User: The target is a methyltransferase domain-containing protein from Bacillaceae, possibly just one domain of it.

Target sequence: MQYTHFIIEDIPFEDNHFDIIIASHMLYHVSNRKKALSEVERVLKPGGTFYCSAIGQNHLKEFGELLKRFDPNLDFPSAREHALNFGVENGAEQLQSYFNDIVYKNFPGGLNITDEKAIVDYLLSSNAGLNKILVNETLTEFLRFLTSEKEANNGVIHITKSTGLFESRSFGL

Starting minibinder: MEEETKEELKEKAKKLEEKLEKIEEEPPDSFDGNIEEYLILLIQLLEVLDRLYGIDIDIYLFKNKPSFKEVIKEIEKQ

Predicted complex (target, then binder):
Amino acid sequence: MQYTHFIIEDIPFEDNHFDIIIASHMLYHVSNRKKALSEVERVLKPGGTFYCSAIGQNHLKEFGELLKRFDPNLDFPSAREHALNFGVENGAEQLQSYFNDIVYKNFPGGLNITDEKAIVDYLLSSNAGLNKILVNETLTEFLRFLTSEKEANNGVIHITKSTGLFESRSFGL
Amino acid sequence: MEEETKEELKEKAKKLEEKLEKIEEEPPDSFDGNIEEYLILLIQLLEVLDRLYGIDIDIYLFKNKPSFKEVIKEIEKQ
């Protein structure tokens, strides 16, 4: 196994060197994705396989929806912006210029949350701006809102998960 | 955090390791037939370990078939 702190746009290895490459939740972050994918193609052996993690545009969407229903002026960073860069809905189109046999493998899942305090804990831990807003009476009101939403949906709040893996094969079999 | 606590993540990692070990115990030609399943399980394990420990590695490069035990050992050195 080889790993190092390098940028994917400039992989410090020769052509046709590796059999398997795994990119874990990073392609939507890269500055030059076309260069990154060309570098992965370059260092991958003919018949080699490239795996990359992906999220969908609807991943965890209910968190933002709940906040907006509670207070239309509140905003929550969503997976949508990252997924628009590279994700479930557009990843195959980006990969097919560099690889063959693109297959998406969805990971099944989703959350049925029965303790609405877990939603508050997640939101506050993942968004520092909300720590200044959801305090004191506003926090109490938000918890009551979540309890009402939960009761309106048979005691659960459903959270969508959209995650999976692209499998791509190198050219030149 | 109720969705996945540290204890729940540790249990998930343990179950993934058990599945990976079972595939490794198969005969070599059966293991080659299960390499896709093995790699998917390995990727899921890496995501769990990243959430547990904050792994500062996002790209993995293999010249040969991976070994999850070797991968974990290298991560623990970080």

Model: All structures and binding effects here are computed, not measured.

User: Binder Ile57 rests on target Tyr3. Binder Leu61 forms a backbone hydrogen bond with target Gln2 and contacts Phe6, Phe13, Phe18 and Ile21. Does Ile57→Ala/Leu61→Met improve affinity?

Model: No, predicted affinity is far poorer, with no reliable binding mode. Alanine may be too short to cover Tyr3, but the two mutations cannot be separated. The starting sequence remains the working design.

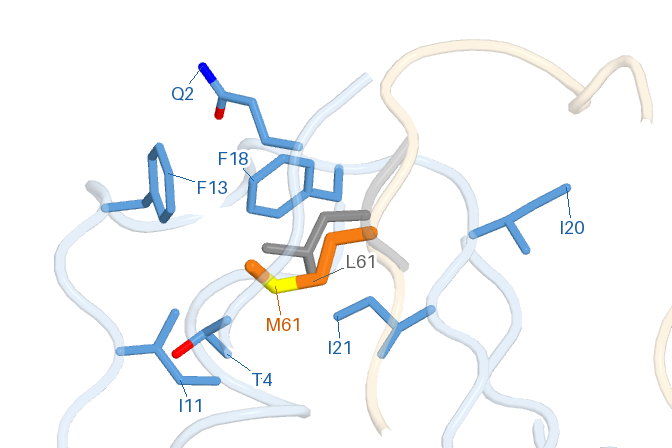
Leu61→Met near target Gln2, Phe13, Phe18 and Ile21, with the old side chain gray, the new one orange and target residues blue. Here and below, any dashes link polar atoms that lie close in one sampled model; the discussion ignores those that don't recur across predictions.

User: Binder Glu47, in helix 2, hydrogen-bonds to target His25 and Ser53. Would dropping Glu47→Tyr from the panel mean missing a better binder?

Model: No, drop it; predicted binding declines. The binder sits differently, and tyrosine finds no lasting contact. Its bulky ring probably cannot replace the carboxylate's hydrogen bonds.

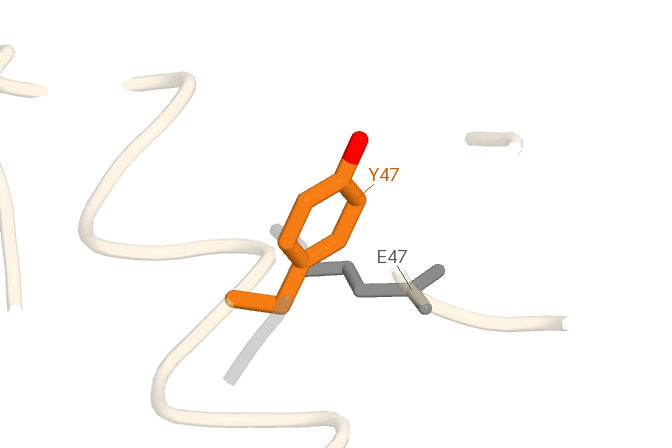
Glu47→Tyr with the designs superimposed and no target residue close enough to draw.

User: Binder Asn64, in a loop, grazes target Asp19. If it changed along with Leu61, as Leu61→Pro/Asn64→Thr, would binding suffer?

Model: Yes, in the prediction. The binder docks differently, with Pro61 just brushing target Ile22 and Thr64 making no stable contact. Proline lacks an amide hydrogen and suits strands poorly, making it the likelier culprit.

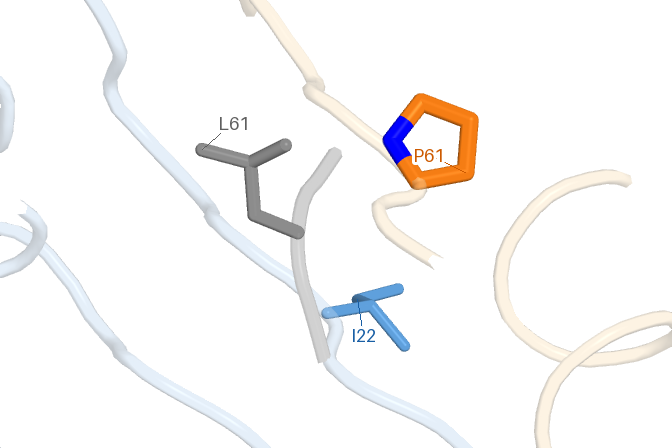
Leu61→Pro beside target Ile22, with the designs superimposed.

User: Binder Tyr60 lies against target Ile22, and their backbones hydrogen-bond. Does Tyr60→Leu give better affinity?

Model: No, computed affinity is much poorer, and no convincing complex forms. Leucine has the same backbone groups, so the loss of the broad ring probably matters.

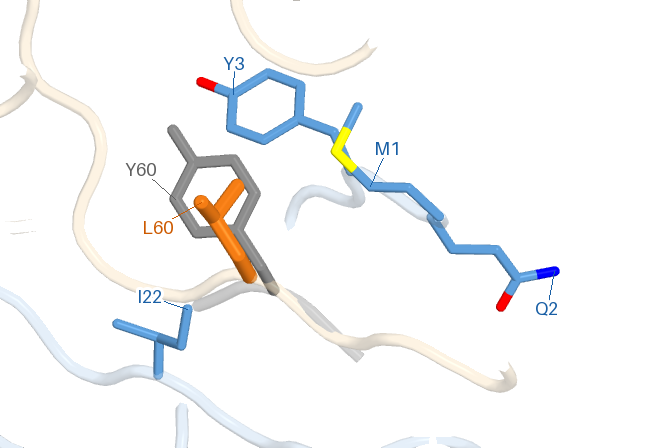
Tyr60→Leu near target Met1, Gln2, Tyr3 and Ile22.

User: Binder Phe62 touches target Met1, Ile20 and Ile22, with backbone bonds to Asp19 and Ile20. I'm tempted to drop Phe62→Leu. Would I miss a better binder?

Model: No, predicted binding falls sharply, and the binder's placement is uncertain. Leucine may be too small to span those three nonpolar side chains.

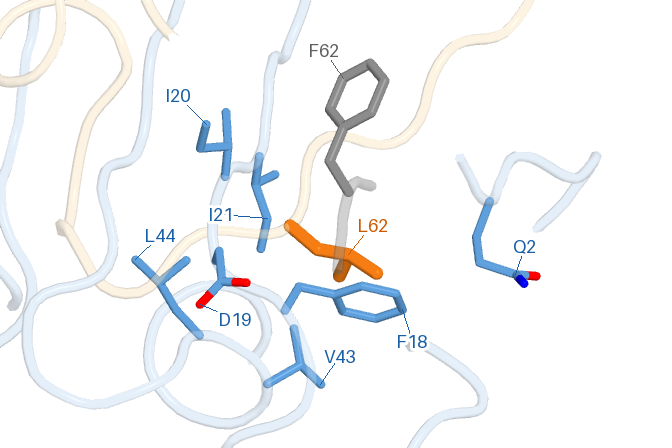
Phe62→Leu, overlaid on the earlier pose, near target Asp19, Ile20 and Ile21.

User: Binder Pro66 only skims target Ile20. Would Pro66→Ala hurt binding?

Model: Yes, severely in the model, leaving no dependable docking. So slight a contact doesn't explain that; proline may stiffen the loop following the binder's strand.

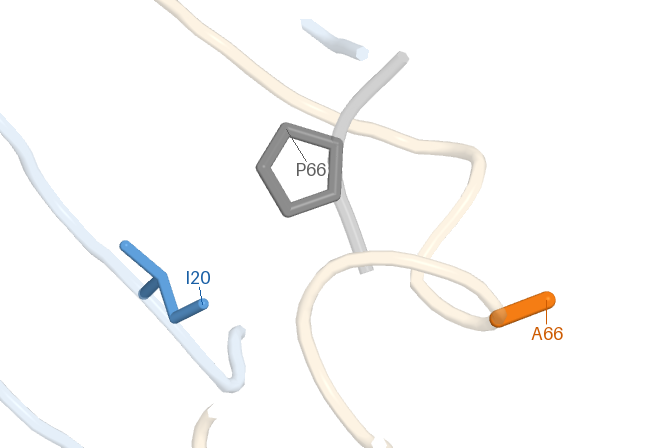
Pro66→Ala, overlaid on the earlier pose, beside target Ile20.

User: Back at binder Tyr60, against target Ile22, does Tyr60→Ile improve affinity?

Model: No, expected affinity is far poorer, again without a credible complex. Isoleucine generally suits strands, so this result and leucine's suggest a need for the ring or its hydroxyl.

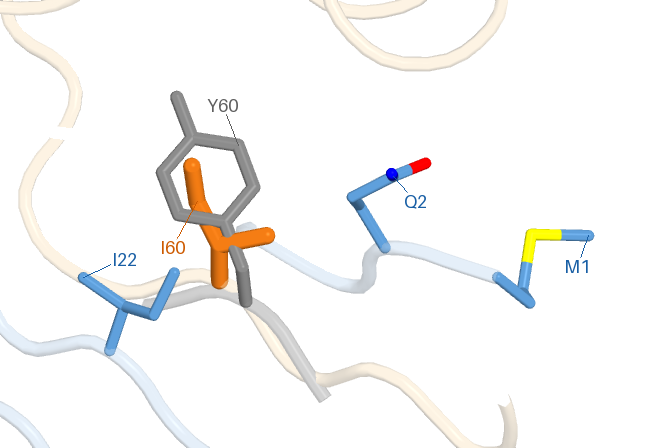
Tyr60→Ile near target Met1, Gln2 and Ile22.

User: Binder Leu61 sits among target Phe6, Phe13 and Phe18. Would skipping Leu61→Phe cost me a better binder?

Model: No, modelled binding declines steeply, with no clear placement. The pocket is lined with aromatics, but may lack room for another rigid ring.

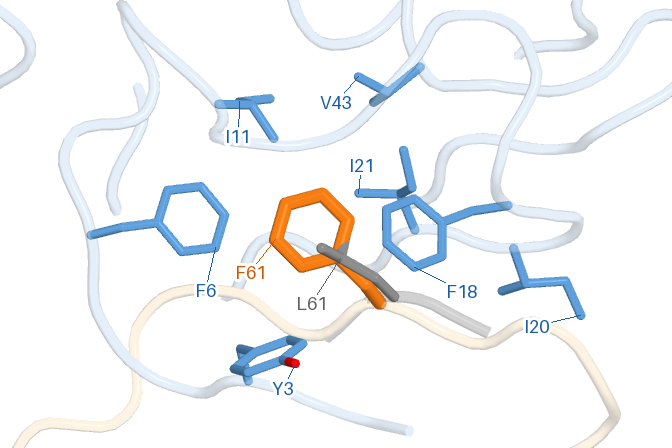
Leu61→Phe among target Phe6, Ile11, Phe18 and Ile21.

User: If binder Phe62, touching target Met1, Ile20 and Ile22, underwent Phe62→Met, would binding suffer?

Model: Yes, predicted binding is far weaker, and no trustworthy arrangement emerges. As with leucine, being nonpolar seems insufficient; the flat aromatic face probably counts.

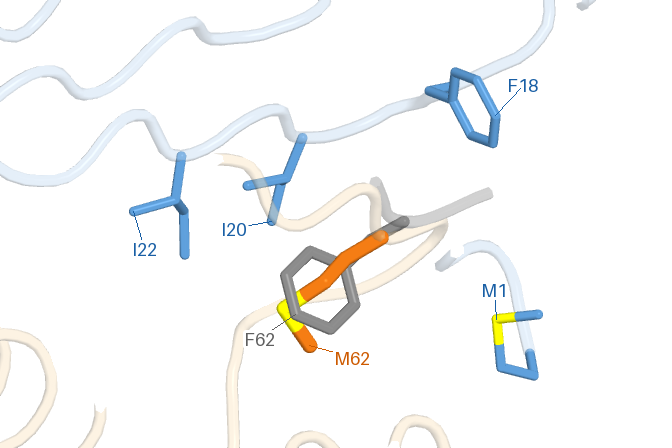
Phe62→Met near target Met1, Phe18, Ile20 and Ile22.

User: With binder Ile57 on target Tyr3 and binder Leu61 in its pocket, does Ile57→Tyr/Leu61→Trp raise affinity?

Model: No, computed affinity is much poorer. The binder shifts, putting Tyr57 on target Asp19 and Trp61 on Ile22 and Ser24. Binder Leu39 loses target Ile20, and binder Ile43 loses Tyr51. Tryptophan plausibly overfills the pocket, though Tyr57 may contribute.

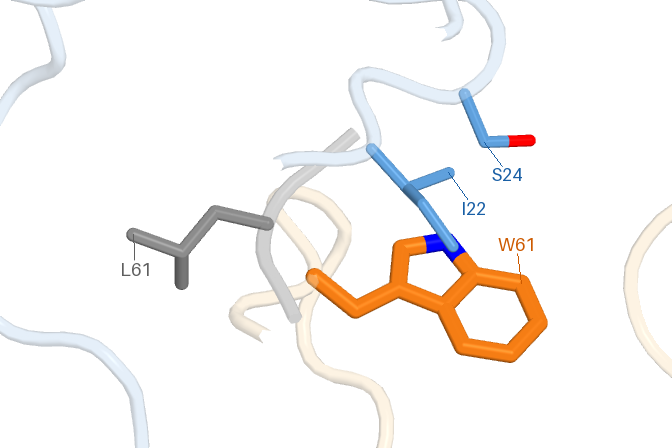
Leu61→Trp near target Ile22 and Ser24, with the designs superimposed.

User: Binder Asp56 contacts target His5 and hydrogen-bonds to it through the backbone. If I drop Asp56→Pro, do I miss a better binder?

Model: No, predicted binding drops heavily, with no reliable fit. Proline may disrupt that bond or distort the loop leading into the strand.

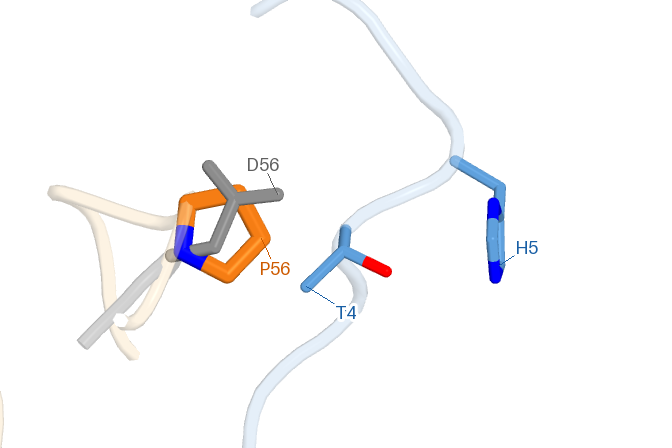
Asp56→Pro near target Thr4 and His5.

User: Binder Glu3 lightly touches target Leu111 and Tyr122, while binder Leu61 occupies its pocket. Would Glu3→Phe/Leu61→Met harm binding?

Model: No, binding is predicted to improve, and this mutant becomes the working design. Phe3 nestles against target Phe63, Leu111, Ile113, Ala118 and Tyr122, a nonpolar patch that should suit a ring better than a charge. Flexible Met61 keeps leucine's contacts and adds target Ile11, while binder Ile40 gains target Lys105. Neither mutation earns sole credit, but Met61 can be accommodated, which casts suspicion on Ala57 in the first mutant.

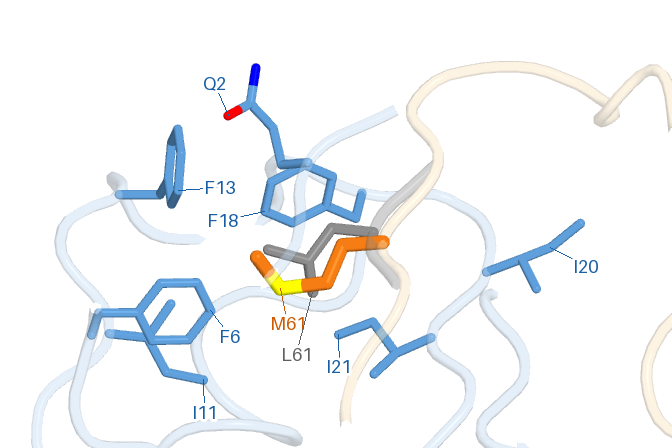
Leu61→Met among target Phe6, Ile11, Phe13, Phe18 and Ile21.

User: Binder Asn64 and Pro66 just graze target Asp19 and Ile20, respectively. Does Asn64→Gln/Pro66→Leu beat the working design's affinity?

Model: No, predicted affinity is far poorer. Gln64 gains a backbone hydrogen bond to Asp19 and Leu66 still skims Ile20, so the contacts don't explain it. Lost loop rigidity would fit both this mutant and Pro66→Ala.

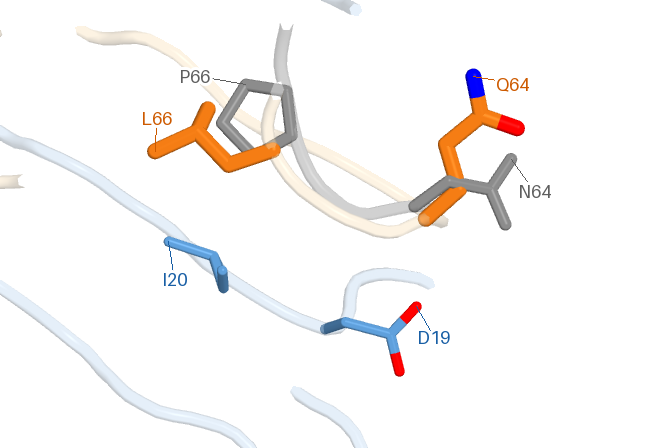
Asn64→Gln/Pro66→Leu beside target Asp19 and Ile20.

User: Binder Glu47 now touches and hydrogen-bonds to target His25, and binder Met61 reaches target Ile11. Would omitting Glu47→Arg/Met61→Leu mean missing a better binder?

Model: No, modelled binding declines. Arg47 keeps both interactions with His25, while Leu61 loses Ile11. The shorter reach, the reversed charge or both could be responsible.

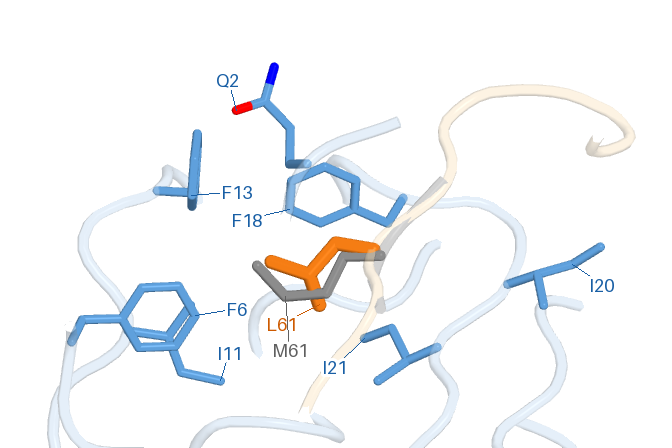
Met61→Leu among target Phe6, Ile11, Phe13, Phe18 and Ile21.

User: Binder Leu39, in helix 2, leans on target Ile20 and Tyr51. Would binding suffer with Leu39→Val?

Model: No, predicted binding improves, so it joins the working design. Val39 keeps Tyr51 and trades Ile20 for Ile22. Binder Ile43 moves from target Tyr51 to Ser53, binder Ile59 moves from Met26 to Ile21, and binder Pro66 settles on Ile20, though binder Gln44 loses Phe107. The smaller side chain may let the helix seat more comfortably.

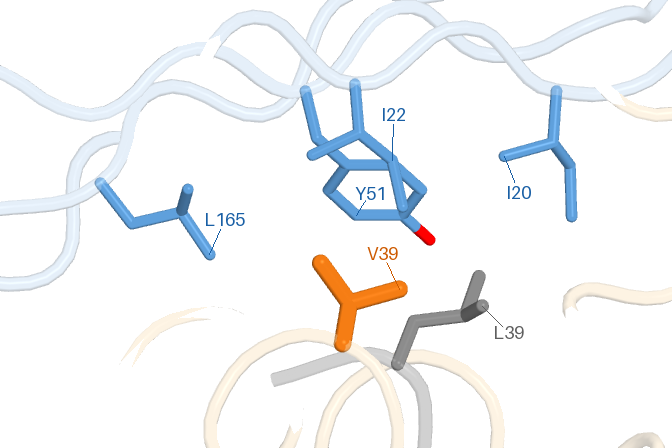
Leu39→Val near target Ile20, Ile22, Tyr51 and Leu165.

User: Which design is best overall?

Model: The one carrying Glu3→Phe/Leu39→Val/Leu61→Met, predicted to bind far better than the starting sequence, with a confidently modelled interface.

Its sequence: MEFETKEELKEKAKKLEEKLEKIEEEPPDSFDGNIEEYVILLIQLLEVLDRLYGIDIDIYMFKNKPSFKEVIKEIEKQ

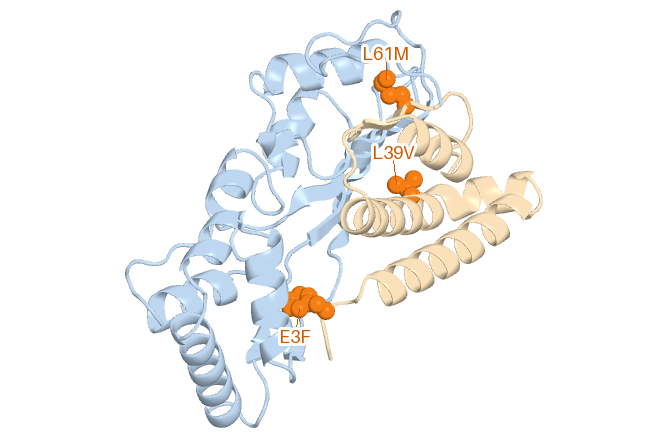
The whole final complex, with the target pale blue, the binder pale orange and the changed side chains as orange spheres.

User: What does this target want from a binder?

Model: The predictions favor a strand that pairs with the target's backbone at Gln2 and along Asp19 to Ser24, using binder residues 58 to 62. They favor aromatic Tyr60 and Phe62 near target Met1, Ile20 and Ile22, and a flexible nonpolar side chain such as Met61 in the pocket around Phe6, Ile11, Phe13 and Phe18.

Outside the strand, they favor compact Val39 against target Ile22 and Tyr51, nonpolar Ile40 and Ile43 on the same helix, and Glu47 at target His25. Phe3 suits the patch around target Leu111 and Tyr122, although its benefit is seen only alongside Met61. Binder Asp56, Ile57 and Pro66 look best retained.

The predictions disfavor losing the rings at binder positions 60 and 62, adding one at 47 or 61, and introducing proline at 56 or 61.